# Side-chain changes in a minibinder directed at a Myb/SANT-like protein

The binder covered a surface formed by the end of one target helix, the loop that follows it and the start of the next helix. This patch presents alanine, valine and phenylalanine side chains and exposed backbone groups, bordered by polar and charged residues. The target was myb/SANT-like DNA-binding domain-containing protein 1 from Tephritidae, and the sequence used may represent a single domain.

Target sequence: MDAGKEKRKKRSQWHKEEVDLLLDLWEEKLPQLRGCKRNSHVYADMAVEMATRGFVFSANEIQVKIHNLTNKYRDEKKIVGPSGGTPSAWGHYNKVHQILGATSPLTWKQ

Starting binder sequence: VNPNAPLEEMSPEERREALLIRIADAERKLRRTRRRAKAARGDRRAHRRLIREARDFIRILRFFRRALREAEREIAAQ

Backbone model:
């Protein structure tokens, strides 16, 4: 029964490989996302690049996912913290930290 | 075929097969998005967002269909 795979895609579900590629693209596009007043075309470009790997998402779905990853990172950072708390169990924490840590005011002071 | 493999790493025959599958998926998403846009006509923000999402899938389909023609040309050229 192959119906299960179609149902997963209907809910904008993100598989591990899809998130991995998204994170690489997010890091690559970060200067454009910060430098542009309007960044909707950046998300559209990311959607096309994801599509070259067979991952079909709209620009809106990508933007929503990045927002959710940002929120999860902020929550996980409270646990990990500058004081050396528990290492994060979230597999994407280190990569998202590379992306968002570089954008924070604390990163600028370095 | 590995769904995560870059199209450039596939043979032309593998690319054609993968692209047909991906086009069908994108067409299904476009159709769903258009249906949702029609149902959302009473909510201007949702309607406008869904129209923009439909344009995203059209852009992706344009890319896939161009790549499919390229793979078919490569197969014909042997």
């Amino acid at each position: 029964m192959d119906a299960g795979k179609e149902k997963r895609k209907k809910r904008s579900q993100w598989h591990k490989e899809e998130v991995d590629l998204l994170l690489d693209l997010w890091e690559e596009k970060l200067p454009q996302l910060r430098g542009c007043k309007r960044n909707s075309h950046v998300y559209a470009d990311m959607a096309v690049e994801m599509a070259t790997r067979g991952f079909v998402f709209s620009a809106n779905e990508i933007q929503v996912k990045i927002h959710n990853l940002t929120n999860k990172y902020r929550d996980e950072k409270k646990i990990v913290g500058p004081s050396g708390g528990t290492p994060s169990a979230w597999g994407h924490y280190n990569k998202v930290h590379q992306i968002l840590g570089a954008t924070s005011p604390l990163t600028w002071k370095q | 075929v590995n769904p995560n493999a870059p199209l450039e790493e596939m043979s032309p025959e593998e690319r054609r097969e993968a692209l047909l599958i991906r086009i069908a998926d994108a067409e299904r998403k476009l159709r769903r998005t258009r249906r949702r846009a029609k149902a959302a006509r009473g909510d201007r923000r949702a309607h406008r967002r869904l129209i923009r999402e439909a344009r995203d899938f059209i852009r992706i389909l344009r890319f896939f269909r161009r790549a499919l023609r390229e793979a078919e040309r490569e197969i014909a050229a042997q």

In the 78-residue starting minibinder, the N-terminal loop and first helix lay against target residues between T52 and V56, while the second helix reached from target A44 to N60. Each trial altered the template, meaning the best design up to that point, and every change refers to a binder residue. All structures, and all gains, losses and neutral results, were estimated by computation rather than measured.

## Trial 1: R49Q

R49Q was predicted to be neutral, and the starting design remained the template. The arginine, in the second helix, only grazed target N60, as did the glutamine. Its positive charge appeared to contribute little.

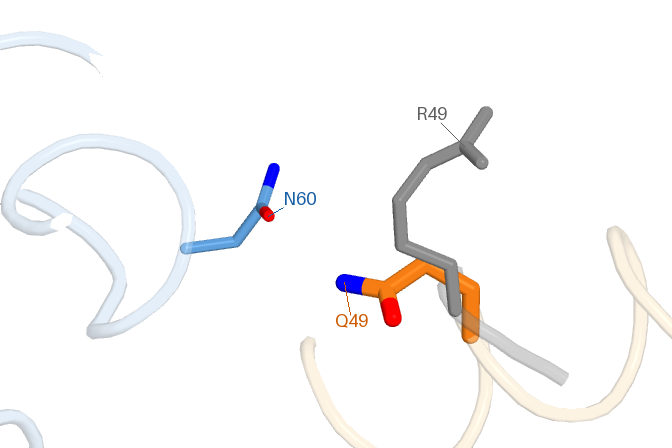
R49Q is shown with target N60, with the old side chain in gray, the new one in orange and the target in blue. Each close-up shows one of several predicted models, with close polar atoms joined by dashes; the text counts only contacts that most of the models share.

## Trial 2: D25S

D25S left the modelled interaction essentially unchanged and was not kept. Both aspartate and serine at this first-helix position made only marginal contact with target V56. Elsewhere, binder R59 lost its contact with target V48 at no evident cost.

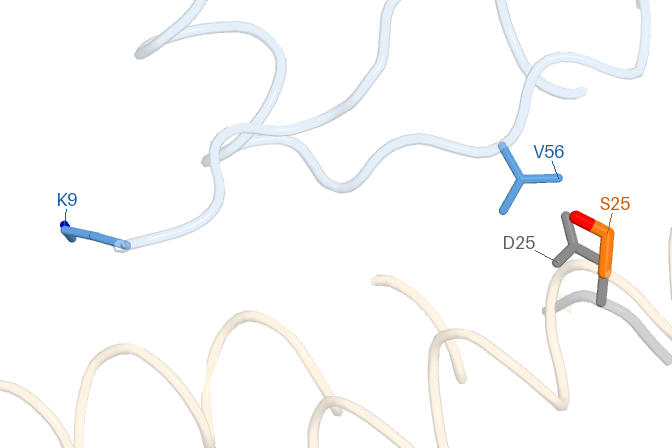
D25S is shown with target K9 and V56.

## Trial 3: F64Y

With F64Y the modelled interaction became much stronger, and the variant became the template. The phenylalanine, in the second helix, had rested against target A51 and V56. Tyrosine preserved those contacts and added a hydrogen bond to the A51 backbone. The gain probably arose because the hydroxyl found a polar partner while the ring still covered the nonpolar patch.

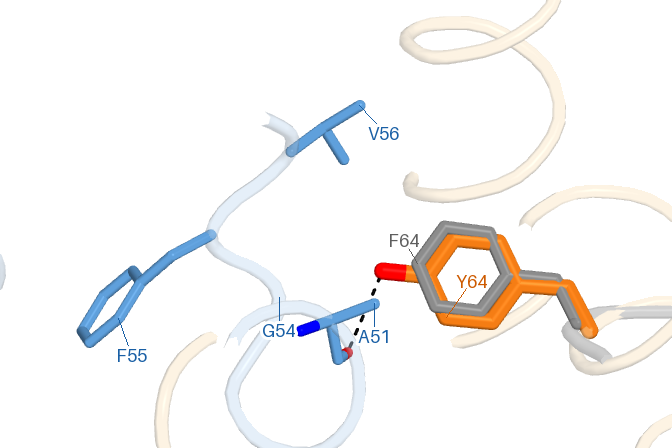
F64Y is shown with target A51, G54, F55 and V56.

## Trial 4: A5V

A5V was predicted to impair binding and was discarded. In the binder's N-terminal loop, alanine and valine alike only brushed target T52 and R53, so the contacts did not explain the loss.

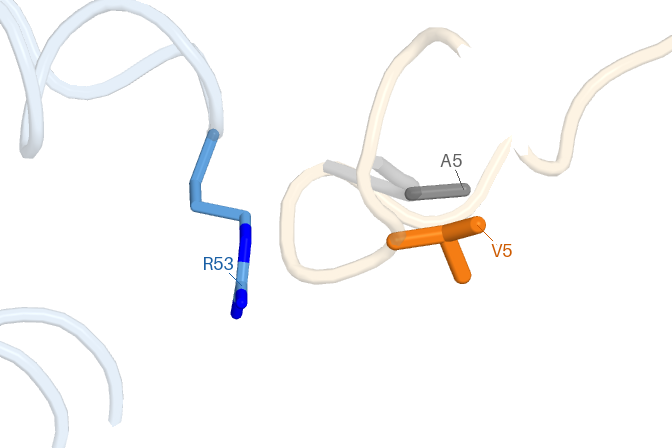
A5V is shown with target R53.

## Trial 5: D56S

The calculation favored D56S, which joined F64Y in the template. The second-helix aspartate had lain against target S58 and A59 and formed a hydrogen bond with the A59 backbone. Serine gave up the packing against A59 but kept that bond and the S58 contact, and binder F63 gained a contact with target V48. A smaller, uncharged side chain may have let the helix settle more comfortably on the target.

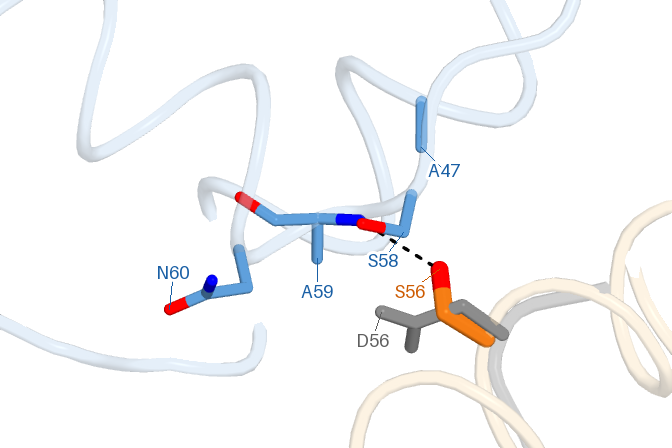
D56S is shown with target A47, S58, A59 and N60.

## Trial 6: E53F

E53F was predicted to be strongly deleterious and was rejected. The glutamate, in the second helix, had contacted target S58 and N60 and formed a hydrogen bond with N60. Phenylalanine touched both residues and also target E61, but could not make that bond. A bulky nonpolar ring seemed poorly suited to this polar stretch, despite its broader contact.

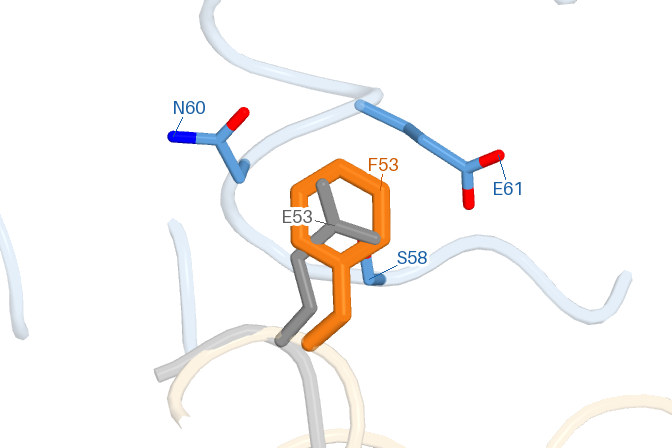
E53F is shown with target S58, N60 and E61.

## Trial 7: R49M+F57W

R49M+F57W underperformed the template in silico by a wide margin and was dropped. Methionine lacked the arginine's slight contact with target N60. Tryptophan, in the second helix, covered target V56, F57 and S58, as the binder's phenylalanine had.

Although binder F63 gained a contact with target A51, binder N4 left target F55, and binder R22 and K29 lost their hydrogen bonds to the backbones of target T52 and V56, respectively. The larger ring may have shifted the binder, but neither change was tested alone.

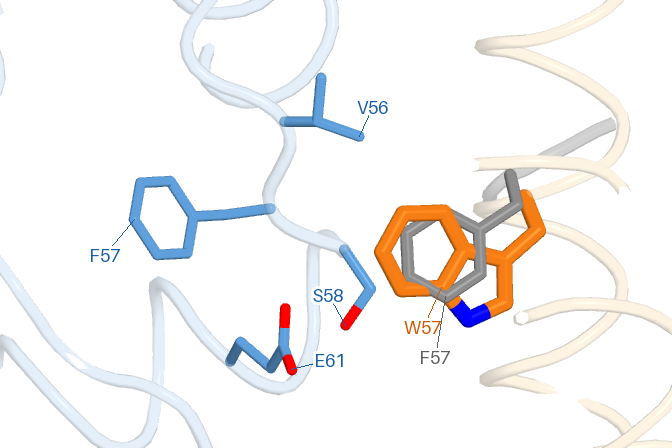
F57W is shown with target V56, F57, S58 and E61.

## Trial 8: R49I+Y64Q

The modelled interaction became much weaker with R49I+Y64Q, so the template was retained. Isoleucine had no persistent target contact. Glutamine merely skimmed target V56, forfeiting the tyrosine's packing against target A51 and V56 and its hydrogen bond to the A51 backbone. Loss of the ring was the likelier cause, given the neutral prediction for R49Q, although the pair did not isolate it.

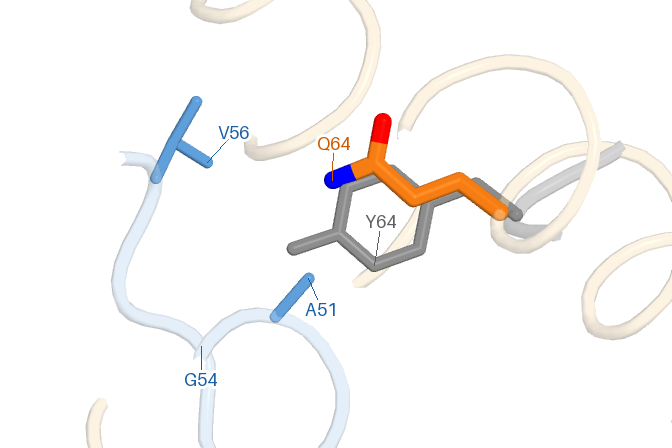
Y64Q is shown with target A51, G54 and V56.

## Trial 9: N4Q

N4Q performed on a par with the template in silico and was not adopted. Both residues leaned on target F55 and formed a hydrogen bond to target R53 through the binder's loop backbone. Such a bond need not depend on side-chain length, which may explain the tolerance.

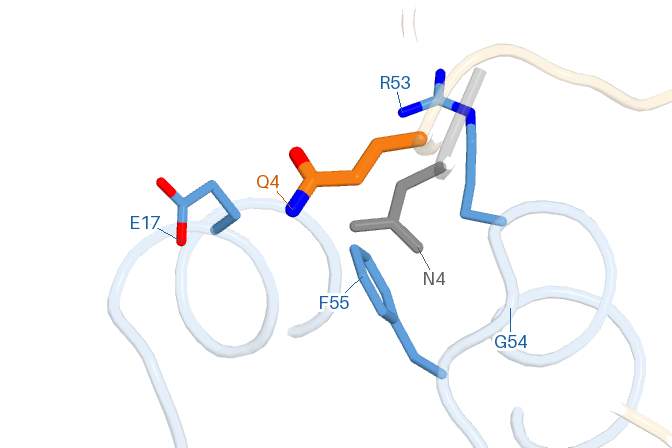
N4Q is shown with target E17, R53, G54 and F55.

## Trial 10: R49E

The calculation neither favored nor disfavored R49E, and the template stood. Glutamate lost the arginine's glancing contact with target N60, while binder E53 ceased to pack against N60 and came near the similarly charged target E61. Tolerance of a charge reversal suggested that binder position 49 was peripheral.

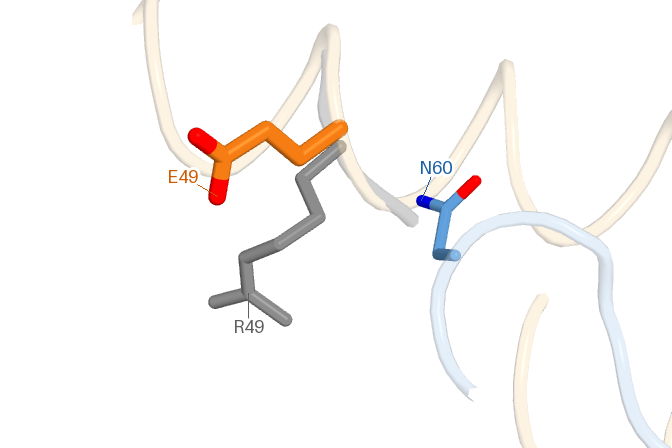
R49E is shown with target N60.

## Trial 11: E53D+R59Y

E53D+R59Y was predicted to impair binding and was not carried forward. The shorter aspartate stayed against target S58 and formed a hydrogen bond with it, but no longer reached target N60. Further along the second helix, tyrosine kept the arginine's contact with target V48 but lost its contact with target A44 and its salt bridge to target D45. Either change, or both, could have been responsible.

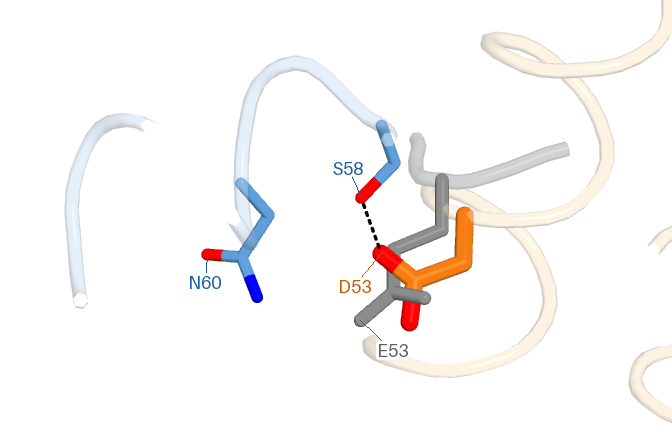
E53D is shown with target S58 and N60.

## Trial 12: S56M

S56M was heavily disfavored by the calculation and was rejected. Serine had fitted against target S58 while bonding to the backbone of target A59. The variant could not be placed reliably on the target, so its contacts were unknown. A long nonpolar side chain plausibly crowded a site suited to a small polar one.

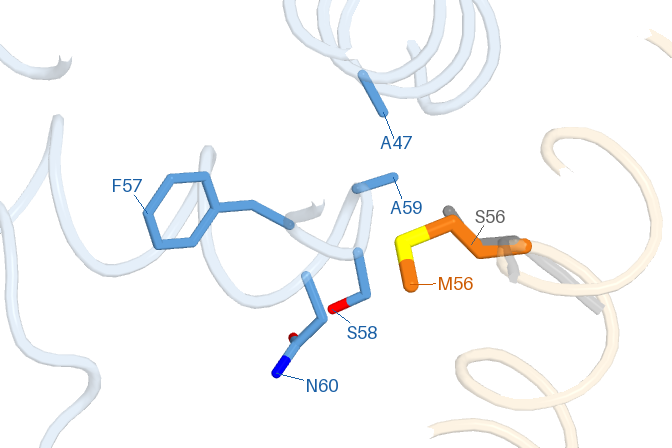
S56M, laid onto the earlier design's pose, is shown with target A47, F57, S58, A59 and N60.

## Trial 13: F57N

F57N was predicted to impair binding severely, and the template was kept. The binder's phenylalanine had spanned target V56, F57 and S58, whereas the asparagine variant gave no trustworthy bound arrangement. A small amide presumably could not replace the broad nonpolar face that the ring presented to this loop.

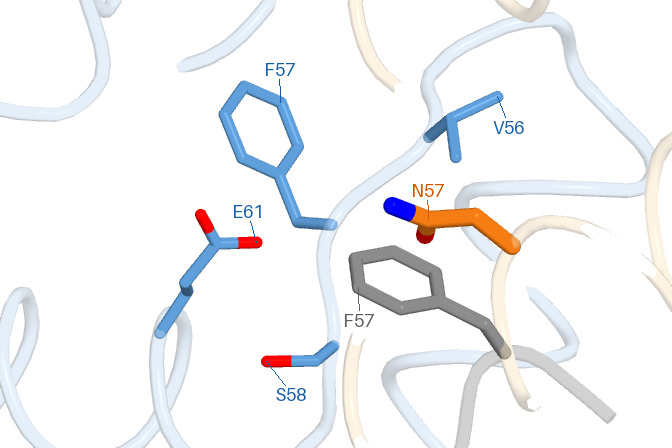
F57N is shown with target V56, F57, S58 and E61.

## Trial 14: N2P+R22Y

N2P+R22Y outperformed the template in silico, and both changes were carried forward. Neither asparagine nor proline at binder position 2 made lasting contact with the target. In the first helix, R22 had touched target G54 and formed a hydrogen bond with the backbone of target T52. Tyrosine lost that bond but lay against target R53 and G54.

Binder L7 also regained the T52 contact seen in the starting design and formed a backbone-to-backbone hydrogen bond with that residue. Tyrosine may have freed the target backbone for L7, or proline may have stiffened the binder's loop, but their contributions could not be separated.

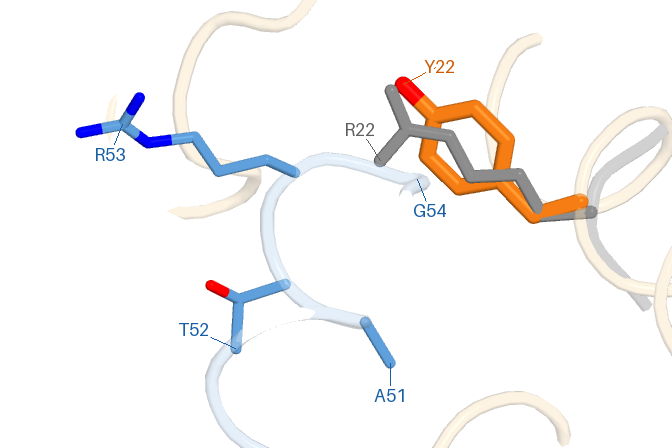
R22Y is shown with target A51, T52, R53 and G54.

## Trial 15: R36K+F63Y

R36K+F63Y was predicted to be neutral and was not retained. Binder position 36, in the first helix, had no stable target contact with either residue. At position 63, in the second helix, both rings rested on target V48 and T52. In contrast to F64Y, the added hydroxyl formed no hydrogen bond with the target, consistent with the lack of gain.

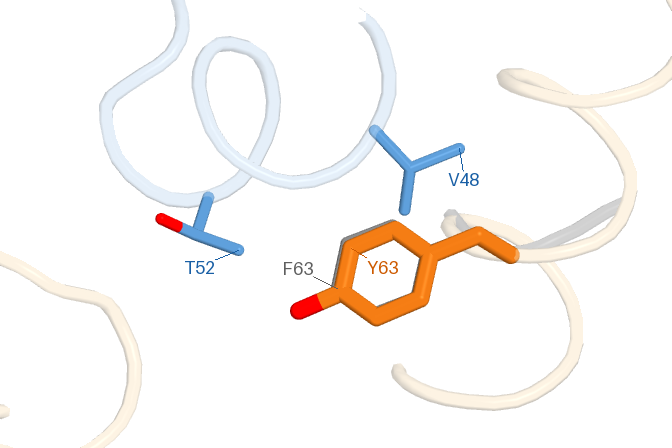
F63Y is shown with target V48 and T52.

## Trial 16: S56E

S56E made the modelled interaction much weaker and was discarded. Glutamate kept the hydrogen bond to the backbone of target A59, but leaned on A59 instead of target S58. Binder A26 gained a contact with target V56, whereas binder R59 lost its salt bridge to target D45 and its contacts with target A44 and V48. As with methionine, the side chain was probably too long, here displacing a neighbor one helical turn away.

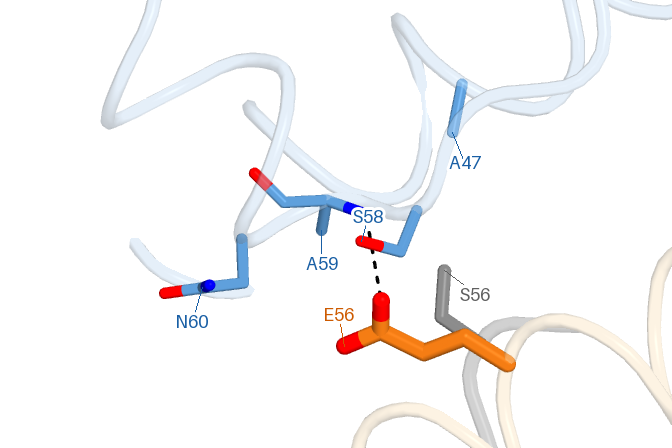
S56E is shown with target A47, S58, A59 and N60.

## Trial 17: R49K

R49K had little effect on predicted binding and was not adopted. In this template the arginine lay near target K9, another positive residue, while the substituted lysine made faint contact with target N60. Relieving the apparent repulsion brought no clear benefit, again suggesting a peripheral position.

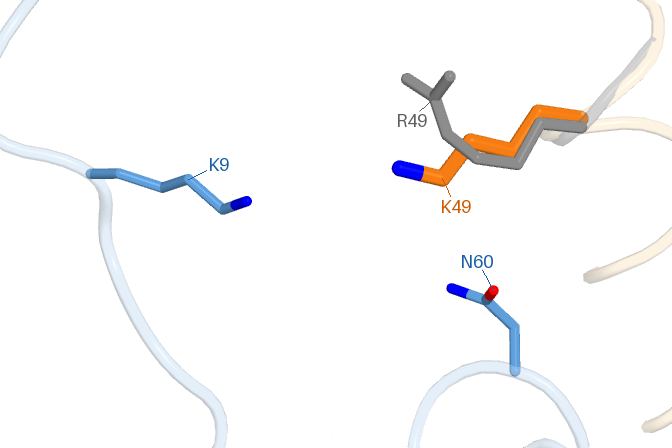
R49K is shown with target K9 and N60.

## Trial 18: D25N

D25N roughly matched the template in silico and was not kept. Asparagine, like aspartate and serine before it, scarcely reached target V56. The negative charge at this binder position appeared dispensable.

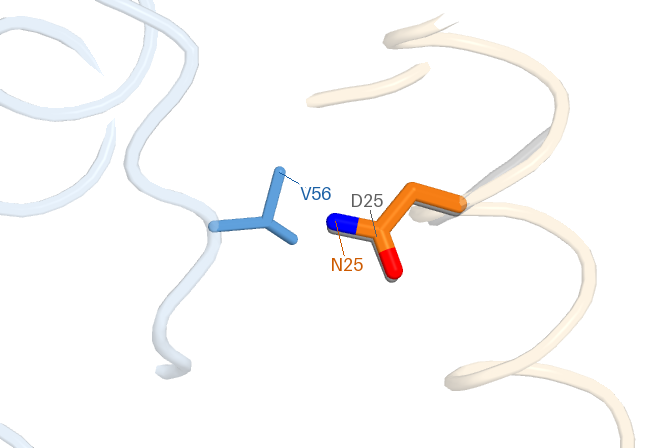
D25N is shown with target V56.

## The final design: N2P+R22Y+D56S+F64Y

The best design was the template established in trial 14, carrying N2P+R22Y+D56S+F64Y. It far outperformed the starting design in silico, and its interface was predicted with confidence.

Final binder sequence: VPPNAPLEEMSPEERREALLIYIADAERKLRRTRRRAKAARGDRRAHRRLIREARSFIRILRFYRRALREAEREIAAQ

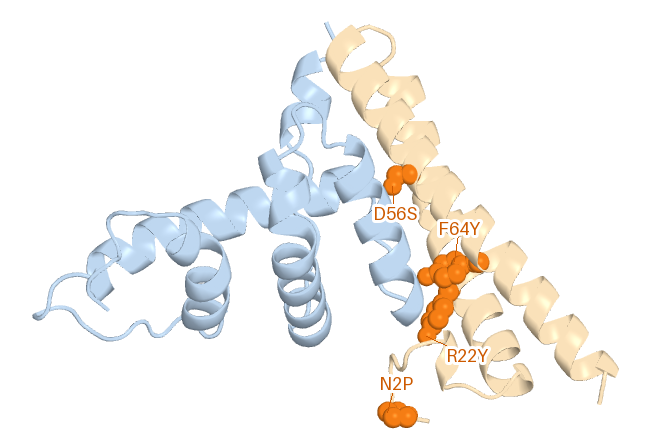
The whole final complex is shown with the target in pale blue, the binder in pale orange and the side chains that differ from the start as orange spheres.

## What the predictions favor on this target

The predictions favored a binder whose second helix laid nonpolar side chains over the target's helix end and loop. Binder F57 covered target V56, F57 and S58, binder I60 met target A51, and binder F63 rested on target V48 and T52. At binder position 64, tyrosine was preferred, combining ring contacts to target A51 and V56 with a hydrogen bond to the target backbone. Position 63 appeared to accept phenylalanine or tyrosine. Position 57 did best with phenylalanine: asparagine was strongly disfavored, as was a pair that included tryptophan.

Beside this core, the calculation favored a small polar residue at binder position 56, where serine bonded to the backbone of target A59. It also favored keeping binder E53 beside target S58 and binder R59 paired with target D45, although R59 was never changed alone. Binder L7 and K29 supplied further hydrogen bonds to the target backbone, and binder P2 and Y22 were predicted to be beneficial together. Single polar substitutions at binder positions 4, 25 and 49 made little difference.

The predictions argued against long side chains at binder position 56, phenylalanine at 53, valine at 5, and an amide in place of the ring at 57 or, probably, at 64.